Mutating an antibody Fv against toxin CcdB

The target is toxin CcdB from Pseudomonadota: MNRFDVVRNGDSASQRRVPYLLIVQSELLADFPTHVVVPLIRQKGVGSTPASLLNPRFDIENETLVMFTQQLAGLPKRYLGKLVCNLEAQRNTIVRALDFLFDGI

The starting Fv, numbered sequentially along each chain, is: VH: EVKLVESGGGLVAPGGSLKLSCAASGFSFDTPYMSWVRQTPEKRLEWVAYILVLLGIKYYPDTVKGRFTISRDNAKNTLYLQMSSLKSEDTAIYYCIRANLFSAYWGQGTTLTVSS VL: DVLMTQTPLSLPVSLGDQASISCRSSQTLQNGLGIILLEWYLQKPGQSPKLLIYRASHRFSGVPDRFSGSGSGTDFTLKISRVEAEDLGVYYCFQGFYEQHTFGGGTKLEIK

A model of the two together, with the target as the first chain:
């Protein structure tokens, strides 16, 4: 698993609501049993959440997904499905969203 | 403002069951997890369950696994802890917590006493 | 499970003293992003615990600047530069880095 990989959500109970997970933990030699991820949710599922620096959008498999940064979480590897793509080209947008979350709003 | 109000504590015989509730208000739905933590009479803090809010994934320590179930009703903005097969060592003040990487808000607690 | 060892267990002080509380974890609480998932709480008598410090070194909203947190890896410290009466109570460290969340045993800050 590489940083900024987009993987399918491996949890069948939440896949419809959260189709993808974005990996935000850097790839180190240490073997952690959990990964830091951010849910990618469908644009329709965000309701009144404003498009913002905190919640950037990405096109994944011809669908607009919202990085729901507020729901950043550690997940065991078993919840990480197949690799879909990598968002390294969008790293500045992702890092700015994480920085915005970390600085406290 | 974030407010968390626990309820449902009381006196229960060993082997009994009880369901705790935590009504949450004053917060948007984007918190990453909610948790139950208990404080024993010896003042130790012990985590007993957490749930990832969006994903619905639940975690428990071995001491309560199989006996306690955390759940959440999104429509009512309420967190639950269903407890069964209660033991004297489950006697504690139970706190509801709403948290992310940058904040944690605790309720005032509800007391469970397990005694014959 | 990750053991969280706090020292001292009791810290008697006079008002205005500097106080220092240590928390040591049996495993690193720092990921490859440099994110440290170590928190400090204060529980005053008759109250629930309140967050003071998150991510080892960041003061939570409303926490006075006389509180400071430091450390990385496995060794963490909470300092109070000038103890006030409102600072008395029990301090706990907490890790949420691993699936199994754990607290330290507590440090009671009390008047000599």
């Amino acid at each position: 698993m590489n940083r900024f990989d987009v993987v399918r959500n491996g949890d069948s109970a939440s896949q419809r609501r959260v189709p993808y997970l974005l990996i935000v933990q850097s790839e180190l030699l240490a073997d952690f049993p959990t990964h830091v991820v951010v849910p990618l949710i469908r644009q329709k599922g965000v309701g009144s959440t404003p498009a913002s620096l905190l919640n950037p959008r990405f096109d994944i498999e011809n669908e607009t997904l919202v990085m729901f940064t507020q729901q950043l979480a550690g997940l065991p590897k078993r919840y990480l499905g197949k690799l879909v793509c990598n968002l390294e080209a969008q790293r500045n947008t992702i890092v700015r969203a994480l920085d915005f979350l970390f600085d406290g709003i | 403002e974030v407010k968390l109000v626990e309820s449902g504590g009381g006196l229960v015989a060993p082997g009994g069951s009880l369901k705790l509730s935590c009504a949450a208000s004053g917060f948007s739905f984007d918190t990453p997890y909610m948790s139950w933590v208990r404080q024993t009479p010896e003042k130790r803090l012990e985590w007993v369950a957490y749930i990832l809010v969006l994903l619905g994934i639940k975690y428990y320590p071995d001491t309560v696994k199989g006996r306690f179930t955390i759940s959440r009703d999104n429509a009512k903005n309420t967190l639950y802890l269903q407890m069964s097969s209660l033991k004297s060592e489950d006697t504690a003040i139970y706190y509801c917590i709403r948290a992310n990487l940058f904040s944690a808000y605790w309720g005032q607690g509800t007391t469970l006493t397990v005694s014959s | 499970d990750v053991l969280m060892t706090q020292t001292p267990l009791s810290l008697p002080v006079s008002l205005g003293d500097q106080a220092s509380i240590s928390c040591r974890s049996s495993q690193t609480l720092q990921n490859g992003l440099g994110i440290i998932l170590l928190e400090w709480y204060l529980q005053k008598p008759g109250q629930s615990p309140k967050l003071l410090i998150y991510r080892a070194s960041h003061r939570f909203s409303g926490v006075p600047d006389r509180f400071s947190g430091s450390g990385s890896g496995t060794d963490f410290t909470l300092k109070i530069s000038r103890v006030e009466a409102e600072d008395l109570g029990v301090y706990y460290c907490f890790q949420g880095f691993y699936e199994q969340h754990t607290f330290g045993g507590g440090t009671k800050l009390e008047i000599k």

All structures and binding effects described here are computed rather than measured.

The first trial makes the mutation VH Gly56→Asp in CDR-H2. Against the starting design, which serves as the baseline, the variant loses on predicted affinity. Neither can be placed reliably on the target, so no contact explains the loss.

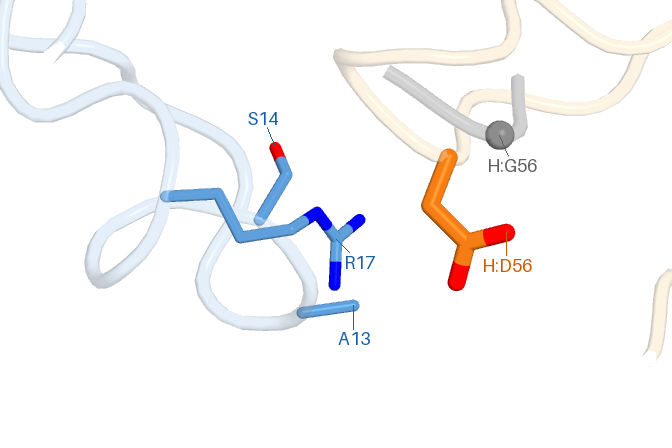
VH Gly56→Asp is shown near target Ala13, Ser14 and Arg17, with the old residue gray, the new one orange and the target's residues blue. Dashes in these pictures mark polar contacts in a single prediction; the description keeps to bonds found in a majority of the models.

With VH Phe29→Ile, VL Leu33→Ala and VL Phe97→Lys together, predicted affinity falls. The mutations shrink or replace hydrophobic side chains in CDR-H1, CDR-L1 and CDR-L3, but the binding orientation remains uncertain and their effects cannot be separated.

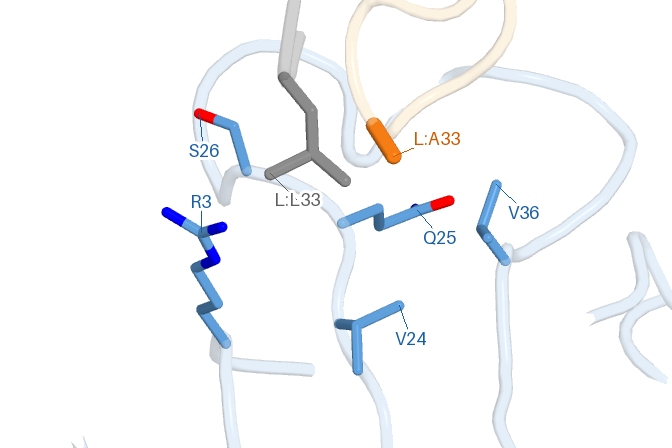
VL Leu33→Ala is shown near target Val24, Gln25, Ser26 and Val36.

With VH Val53→Tyr and VH Ile57→Phe, the modelled hold on the target loosens. Adding aromatic bulk to CDR-H2 yields no dependable arrangement of the complex, and the starting design remains the baseline.

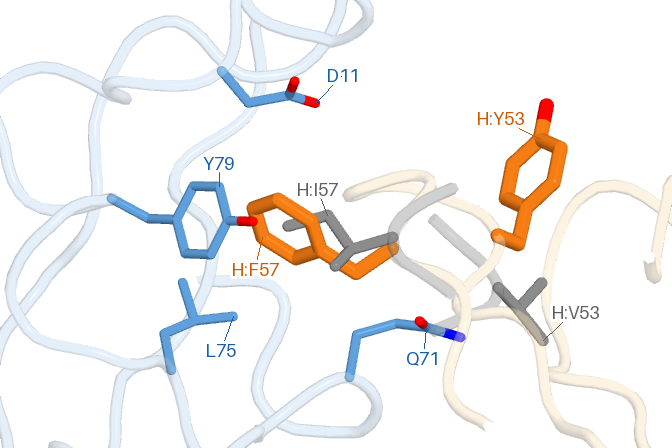
VH Val53→Tyr and Ile57→Phe are shown near target Asp11, Gln71, Leu75 and Tyr79.

For VL Gln30→Ala in CDR-L1, predicted binding improves greatly. The Fv now takes a well-defined position, in which the alanine only grazes target Leu29 and Phe32. So little contact cannot explain the gain; removing a longer, polar side chain may let the loop settle against this hydrophobic patch. The variant becomes the baseline.

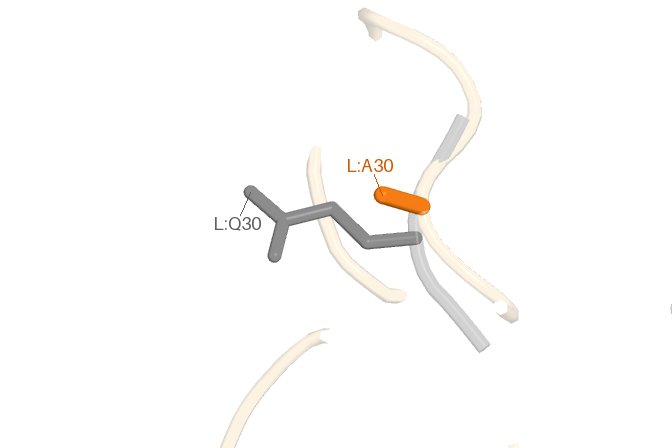
VL Gln30→Ala is shown with no target residue close enough to be drawn.

With VH Tyr59→Lys, VL Gly32→Asp and VL Ile36→Pro, computed binding comes out far weaker than for the baseline. In the baseline, VH Tyr59 rests on target Pro76 and Tyr79, VL Gly32 brushes target Ser26 and Leu29, and VL Ile36 makes no consistent contact. The variant has no reliable placement. Losing the aromatic ring, crowding the glycine site or constraining CDR-L1 with proline could each be responsible.

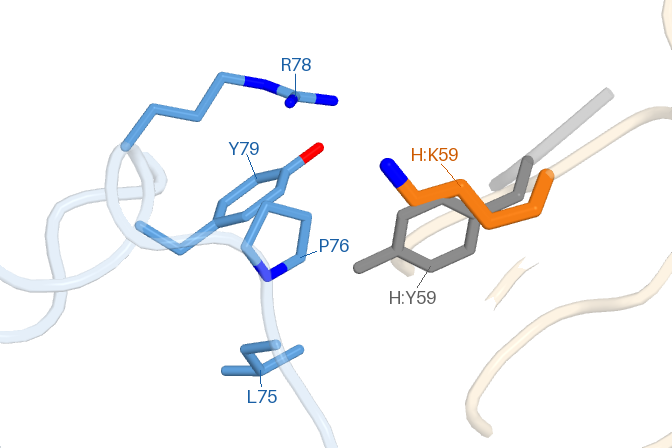
VH Tyr59→Lys is shown near target Leu75, Pro76, Arg78 and Tyr79.

The VH Asp30→Leu variant loses to the baseline on predicted affinity. Both side chains lie against target Gln70, so the contacts do not distinguish them. This polar neighbor may offer a leucine little reward.

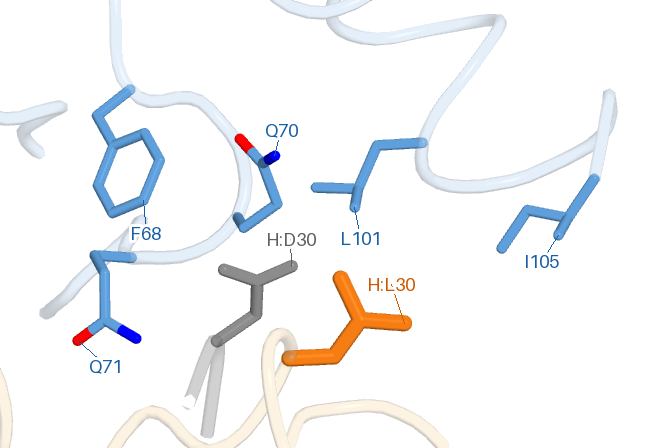
VH Asp30→Leu is shown near target Phe68, Gln70 and Gln71.

With VL Arg55→Trp in CDR-L2, expected affinity falls. Tryptophan lies against the helical target residue Phe102, as arginine does. However, VH Leu101 and VH Phe102 lose their contacts with that same residue, and VH Leu52 leaves target Ala73. The bulky ring may displace its neighbors.

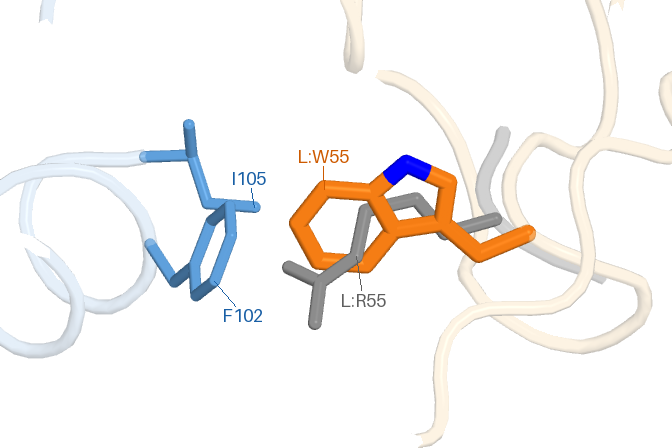
VL Arg55→Trp is shown near target Phe102 and Ile105.

With VL Arg55→Tyr, the predicted hold loosens. Tyrosine also reaches target Phe102. Elsewhere, VH Leu54 gains a backbone hydrogen bond to target Gln71 and VH Leu101 meets target Leu101, while VL Glu99 leaves target Pro76. Extra contacts alone evidently do not make a better design.

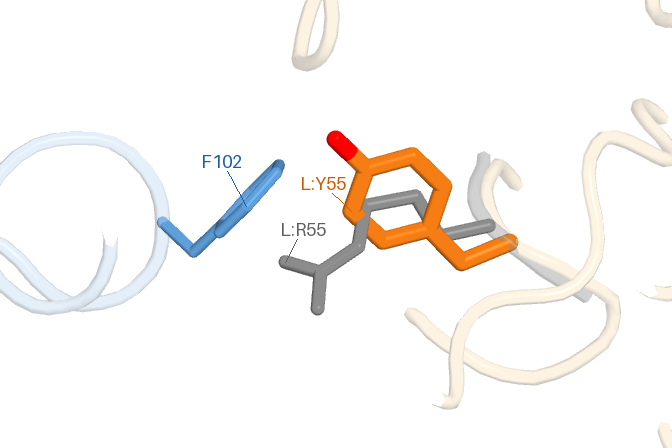
VL Arg55→Tyr is shown near target Phe102.

For VL Arg55→Asn, modelled binding suffers. The short amide has no stable target contact; again VH Leu54 gains the bond to target Gln71 and VL Glu99 leaves target Pro76. Since all three replacements fare worse, arginine's flexible reach or positive charge may suit this site, and it stays.

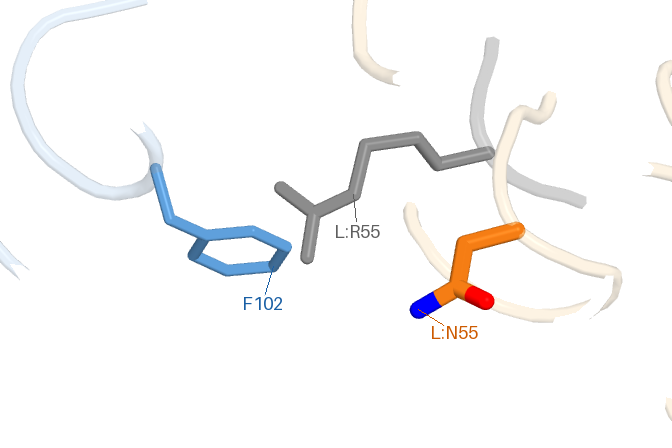
VL Arg55→Asn is shown near target Phe102.

With VH Phe29→Tyr, predicted binding comes out about equal to the baseline. Phenylalanine merely skims target Phe68 and Gln71, whereas tyrosine packs against the former and makes a backbone hydrogen bond with the latter. Meanwhile, VL Leu33, Tyr98 and Glu99 lose contact with target Val36, Pro33 and Pro76, respectively. Gains and losses appear to cancel, and the baseline is kept.

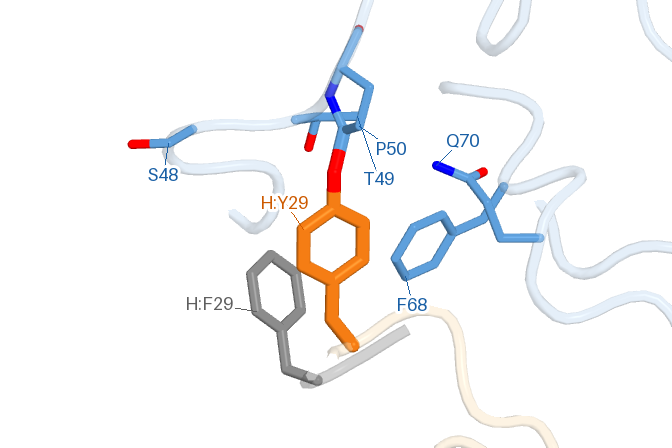
VH Phe29→Tyr is shown near target Pro50, Phe68 and Gln70.

The variant combining VH Phe29→Ser and VH Leu54→Val loses on computed affinity. The serine only grazes target Gln71. In the baseline, VH Leu54 nestles among target Val18, Pro39, Phe68 and Gln71 and makes a backbone hydrogen bond to target Arg17; valine keeps only Phe68 and Gln71. VH Ile57 gains target Leu75, while VL Leu33 loses target Val36. An underfilled pocket is a plausible cause, although the pairing prevents a firm assignment.

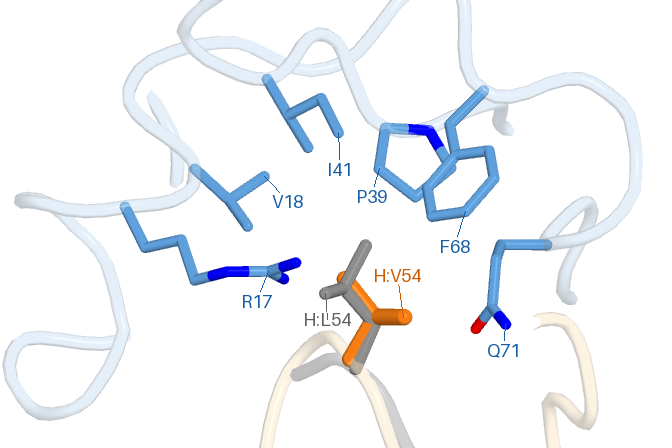
VH Leu54→Val is shown near target Arg17, Val18, Pro39, Phe68 and Gln71.

With VH Leu52→Lys and VL Phe97→Tyr, predicted affinity falls sharply. The original residues rest on target Ala73 and Phe32, respectively, but the variant cannot be positioned with confidence. Either a charge or a hydroxyl could be costly against these nonpolar partners.

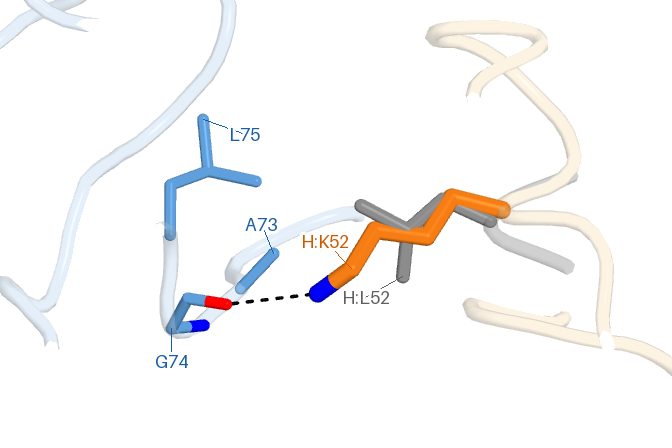
VH Leu52→Lys is shown near target Ala73, Gly74 and Leu75.

With VL Phe97→Ala, the modelled hold tightens. The ring's packing against target Phe32 gives way to light contact with target Phe32 and Thr34. VH Leu54 adds packing against target Arg17, although VH Leu55 loses its backbone hydrogen bond to that residue, VH Leu52 leaves target Ala73 and VL Thr28 leaves target Phe32. The contacts do not readily explain the gain, which may reflect relief of crowding. This variant is the new baseline.

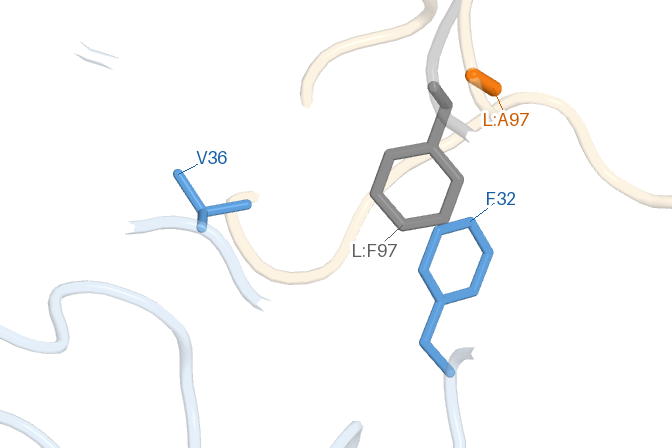
VL Phe97→Ala is shown near target Phe32 and Val36.

For VH Pro32→Asn with VH Gly56→Asp, predicted binding improves. Proline only brushes target residues 70 to 72, whereas asparagine hydrogen-bonds to the backbone of target Gln70 and Leu72, a role that suits its amide. The aspartate makes slight contact with target Ala13 and Arg17 where glycine made none consistently, and VH Leu101 gains target Leu72. The new bonds offer a likely explanation, but neither mutation is tested alone on this baseline. Both are carried forward.

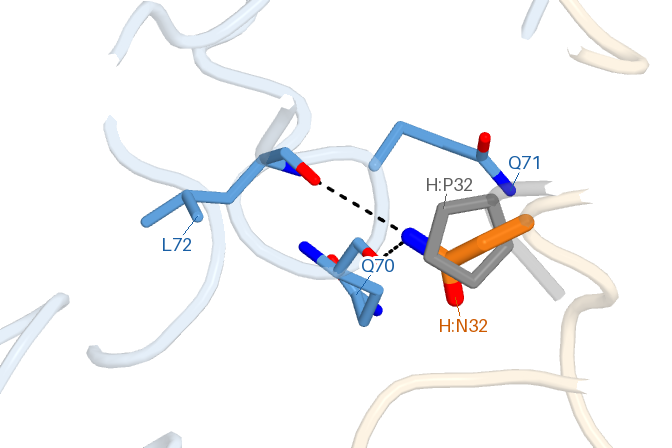
VH Pro32→Asn is shown near target Gln70, Gln71 and Leu72.

With VH Leu54→Asn, computed binding comes out far weaker than for the baseline. Like valine, asparagine retains target Phe68 and Gln71 but loses Val18, Pro39 and Arg17. VH Ile57 gains target Leu75, while VL Gly32 loses its backbone hydrogen bond with target Ser26 and VL Arg55 leaves target Phe102. This single mutation supports the inference that the pocket needs leucine's reach and hydrophobicity.

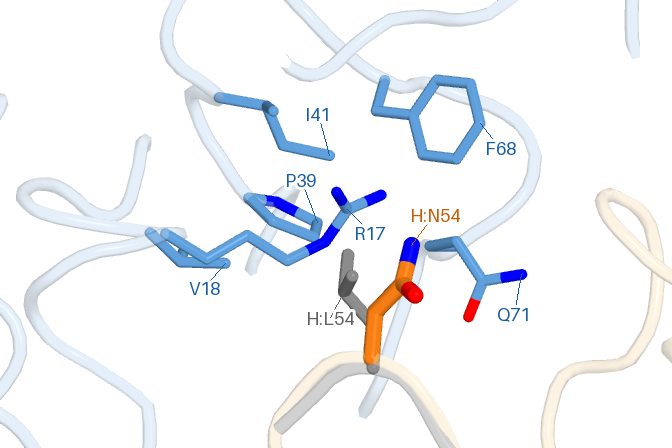
VH Leu54→Asn is shown near target Arg17, Val18, Pro39, Phe68 and Gln71.

The variant carrying VH Leu52→Ala, VH Ile57→Leu and VH Phe102→Tyr loses heavily on predicted affinity. In the baseline, VH Leu52 skims target Ala73 and Leu75, VH Ile57 lies against target Asp11 and Tyr79, and VH Phe102 rests on target Leu101 and Phe102. The variant has no dependable orientation. Even fairly conservative changes may disturb the fit when combined, and none can be singled out.

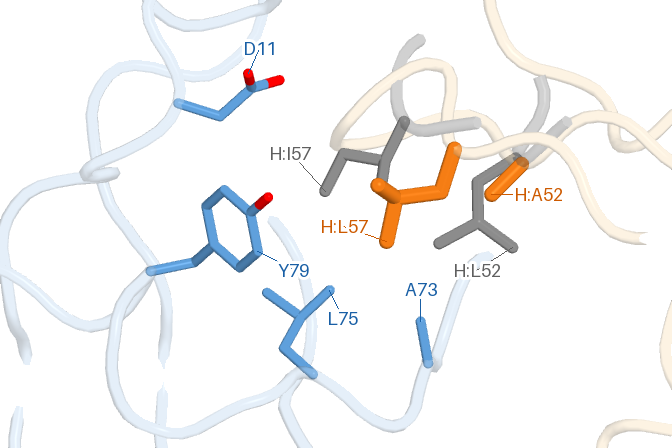
VH Leu52→Ala and Ile57→Leu are shown near target Asp11, Ala73, Leu75 and Tyr79.

With VH Phe29→Ser, VL Leu37→Ser and VL Glu99→Thr, expected affinity rises. VH Ser29 grazes target Phe68 and Gln71, where phenylalanine no longer had a consistent contact, and VL position 37 has no lasting partner in either form. Threonine keeps glutamate's contact with target Pro76 but gives up its salt bridge to target Arg78. VH Leu101 trades target Leu72 for target Leu101, and VL Arg55 leaves target Phe102. These shifts do not clearly explain the gain, and all three mutations are retained together.

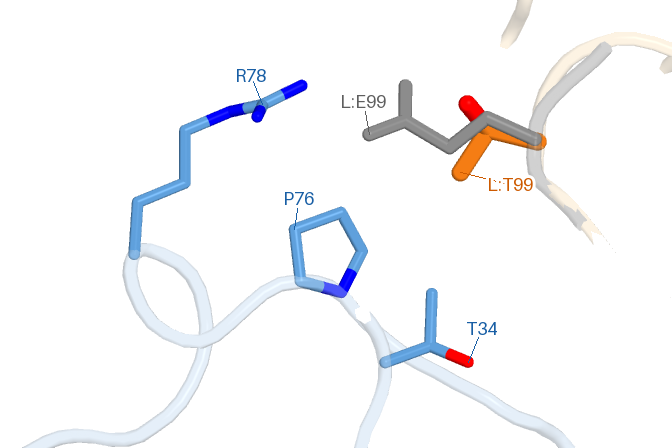
VL Glu99→Thr is shown near target Thr34, Pro76 and Arg78.

This variant is the best overall, with far stronger predicted binding than the start and a confidently modelled interface. It carries VH Phe29→Ser, Pro32→Asn and Gly56→Asp, and VL Gln30→Ala, Leu37→Ser, Phe97→Ala and Glu99→Thr.

Its sequence is: VH: EVKLVESGGGLVAPGGSLKLSCAASGFSSDTNYMSWVRQTPEKRLEWVAYILVLLDIKYYPDTVKGRFTISRDNAKNTLYLQMSSLKSEDTAIYYCIRANLFSAYWGQGTTLTVSS VL: DVLMTQTPLSLPVSLGDQASISCRSSQTLANGLGIISLEWYLQKPGQSPKLLIYRASHRFSGVPDRFSGSGSGTDFTLKISRVEAEDLGVYYCFQGAYTQHTFGGGTKLEIK

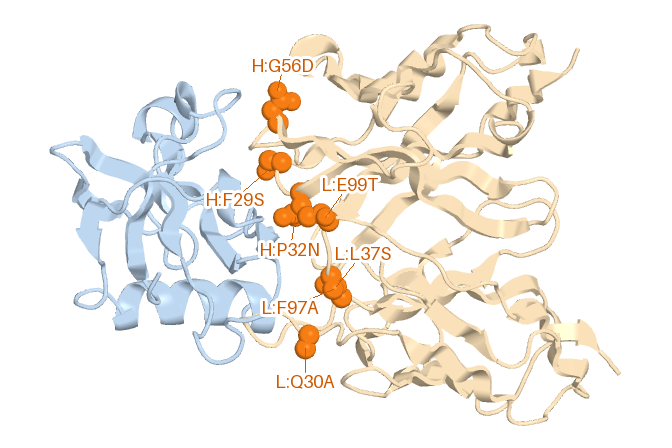
The final complex is shown with the target pale blue, the binder pale orange and the side chains that differ from the start as orange spheres.

The predictions favor a binder that combines well-fitted hydrophobic side chains with backbone hydrogen bonds. VH Leu54 fills the pocket formed by target Val18, Pro39, Phe68 and Gln71, with VH Leu55 alongside on target Val18 and Leu75 and VH Ile57 on target Asp11 and Tyr79. VH Leu101, VH Phe102 and VL Ile35 cover the target helix around Phe102. VL Leu33 meets target Val24 and Val36, while VL Thr28, Asn31 and Tyr98 surround target Phe32. Hydrogen bonds join VH Asn32 to the backbone of target Gln70, and the backbones of VH Thr31, VH Leu54, VH Leu55 and VL Gly32 to target Gln71, Arg17, Ser14 and Ser26, respectively.

Near target Phe32, the predictions favor small side chains at VL positions 30 and 97, and the salt bridge to target Arg78 appears dispensable. They disfavor a shorter or polar residue at VH 54, leucine at VH 30, and tryptophan, tyrosine or asparagine at VL 55. Changes at VH 52, 57, 59 and 102 and VL 32 and 36 also call for caution, although that evidence comes only from combined mutations.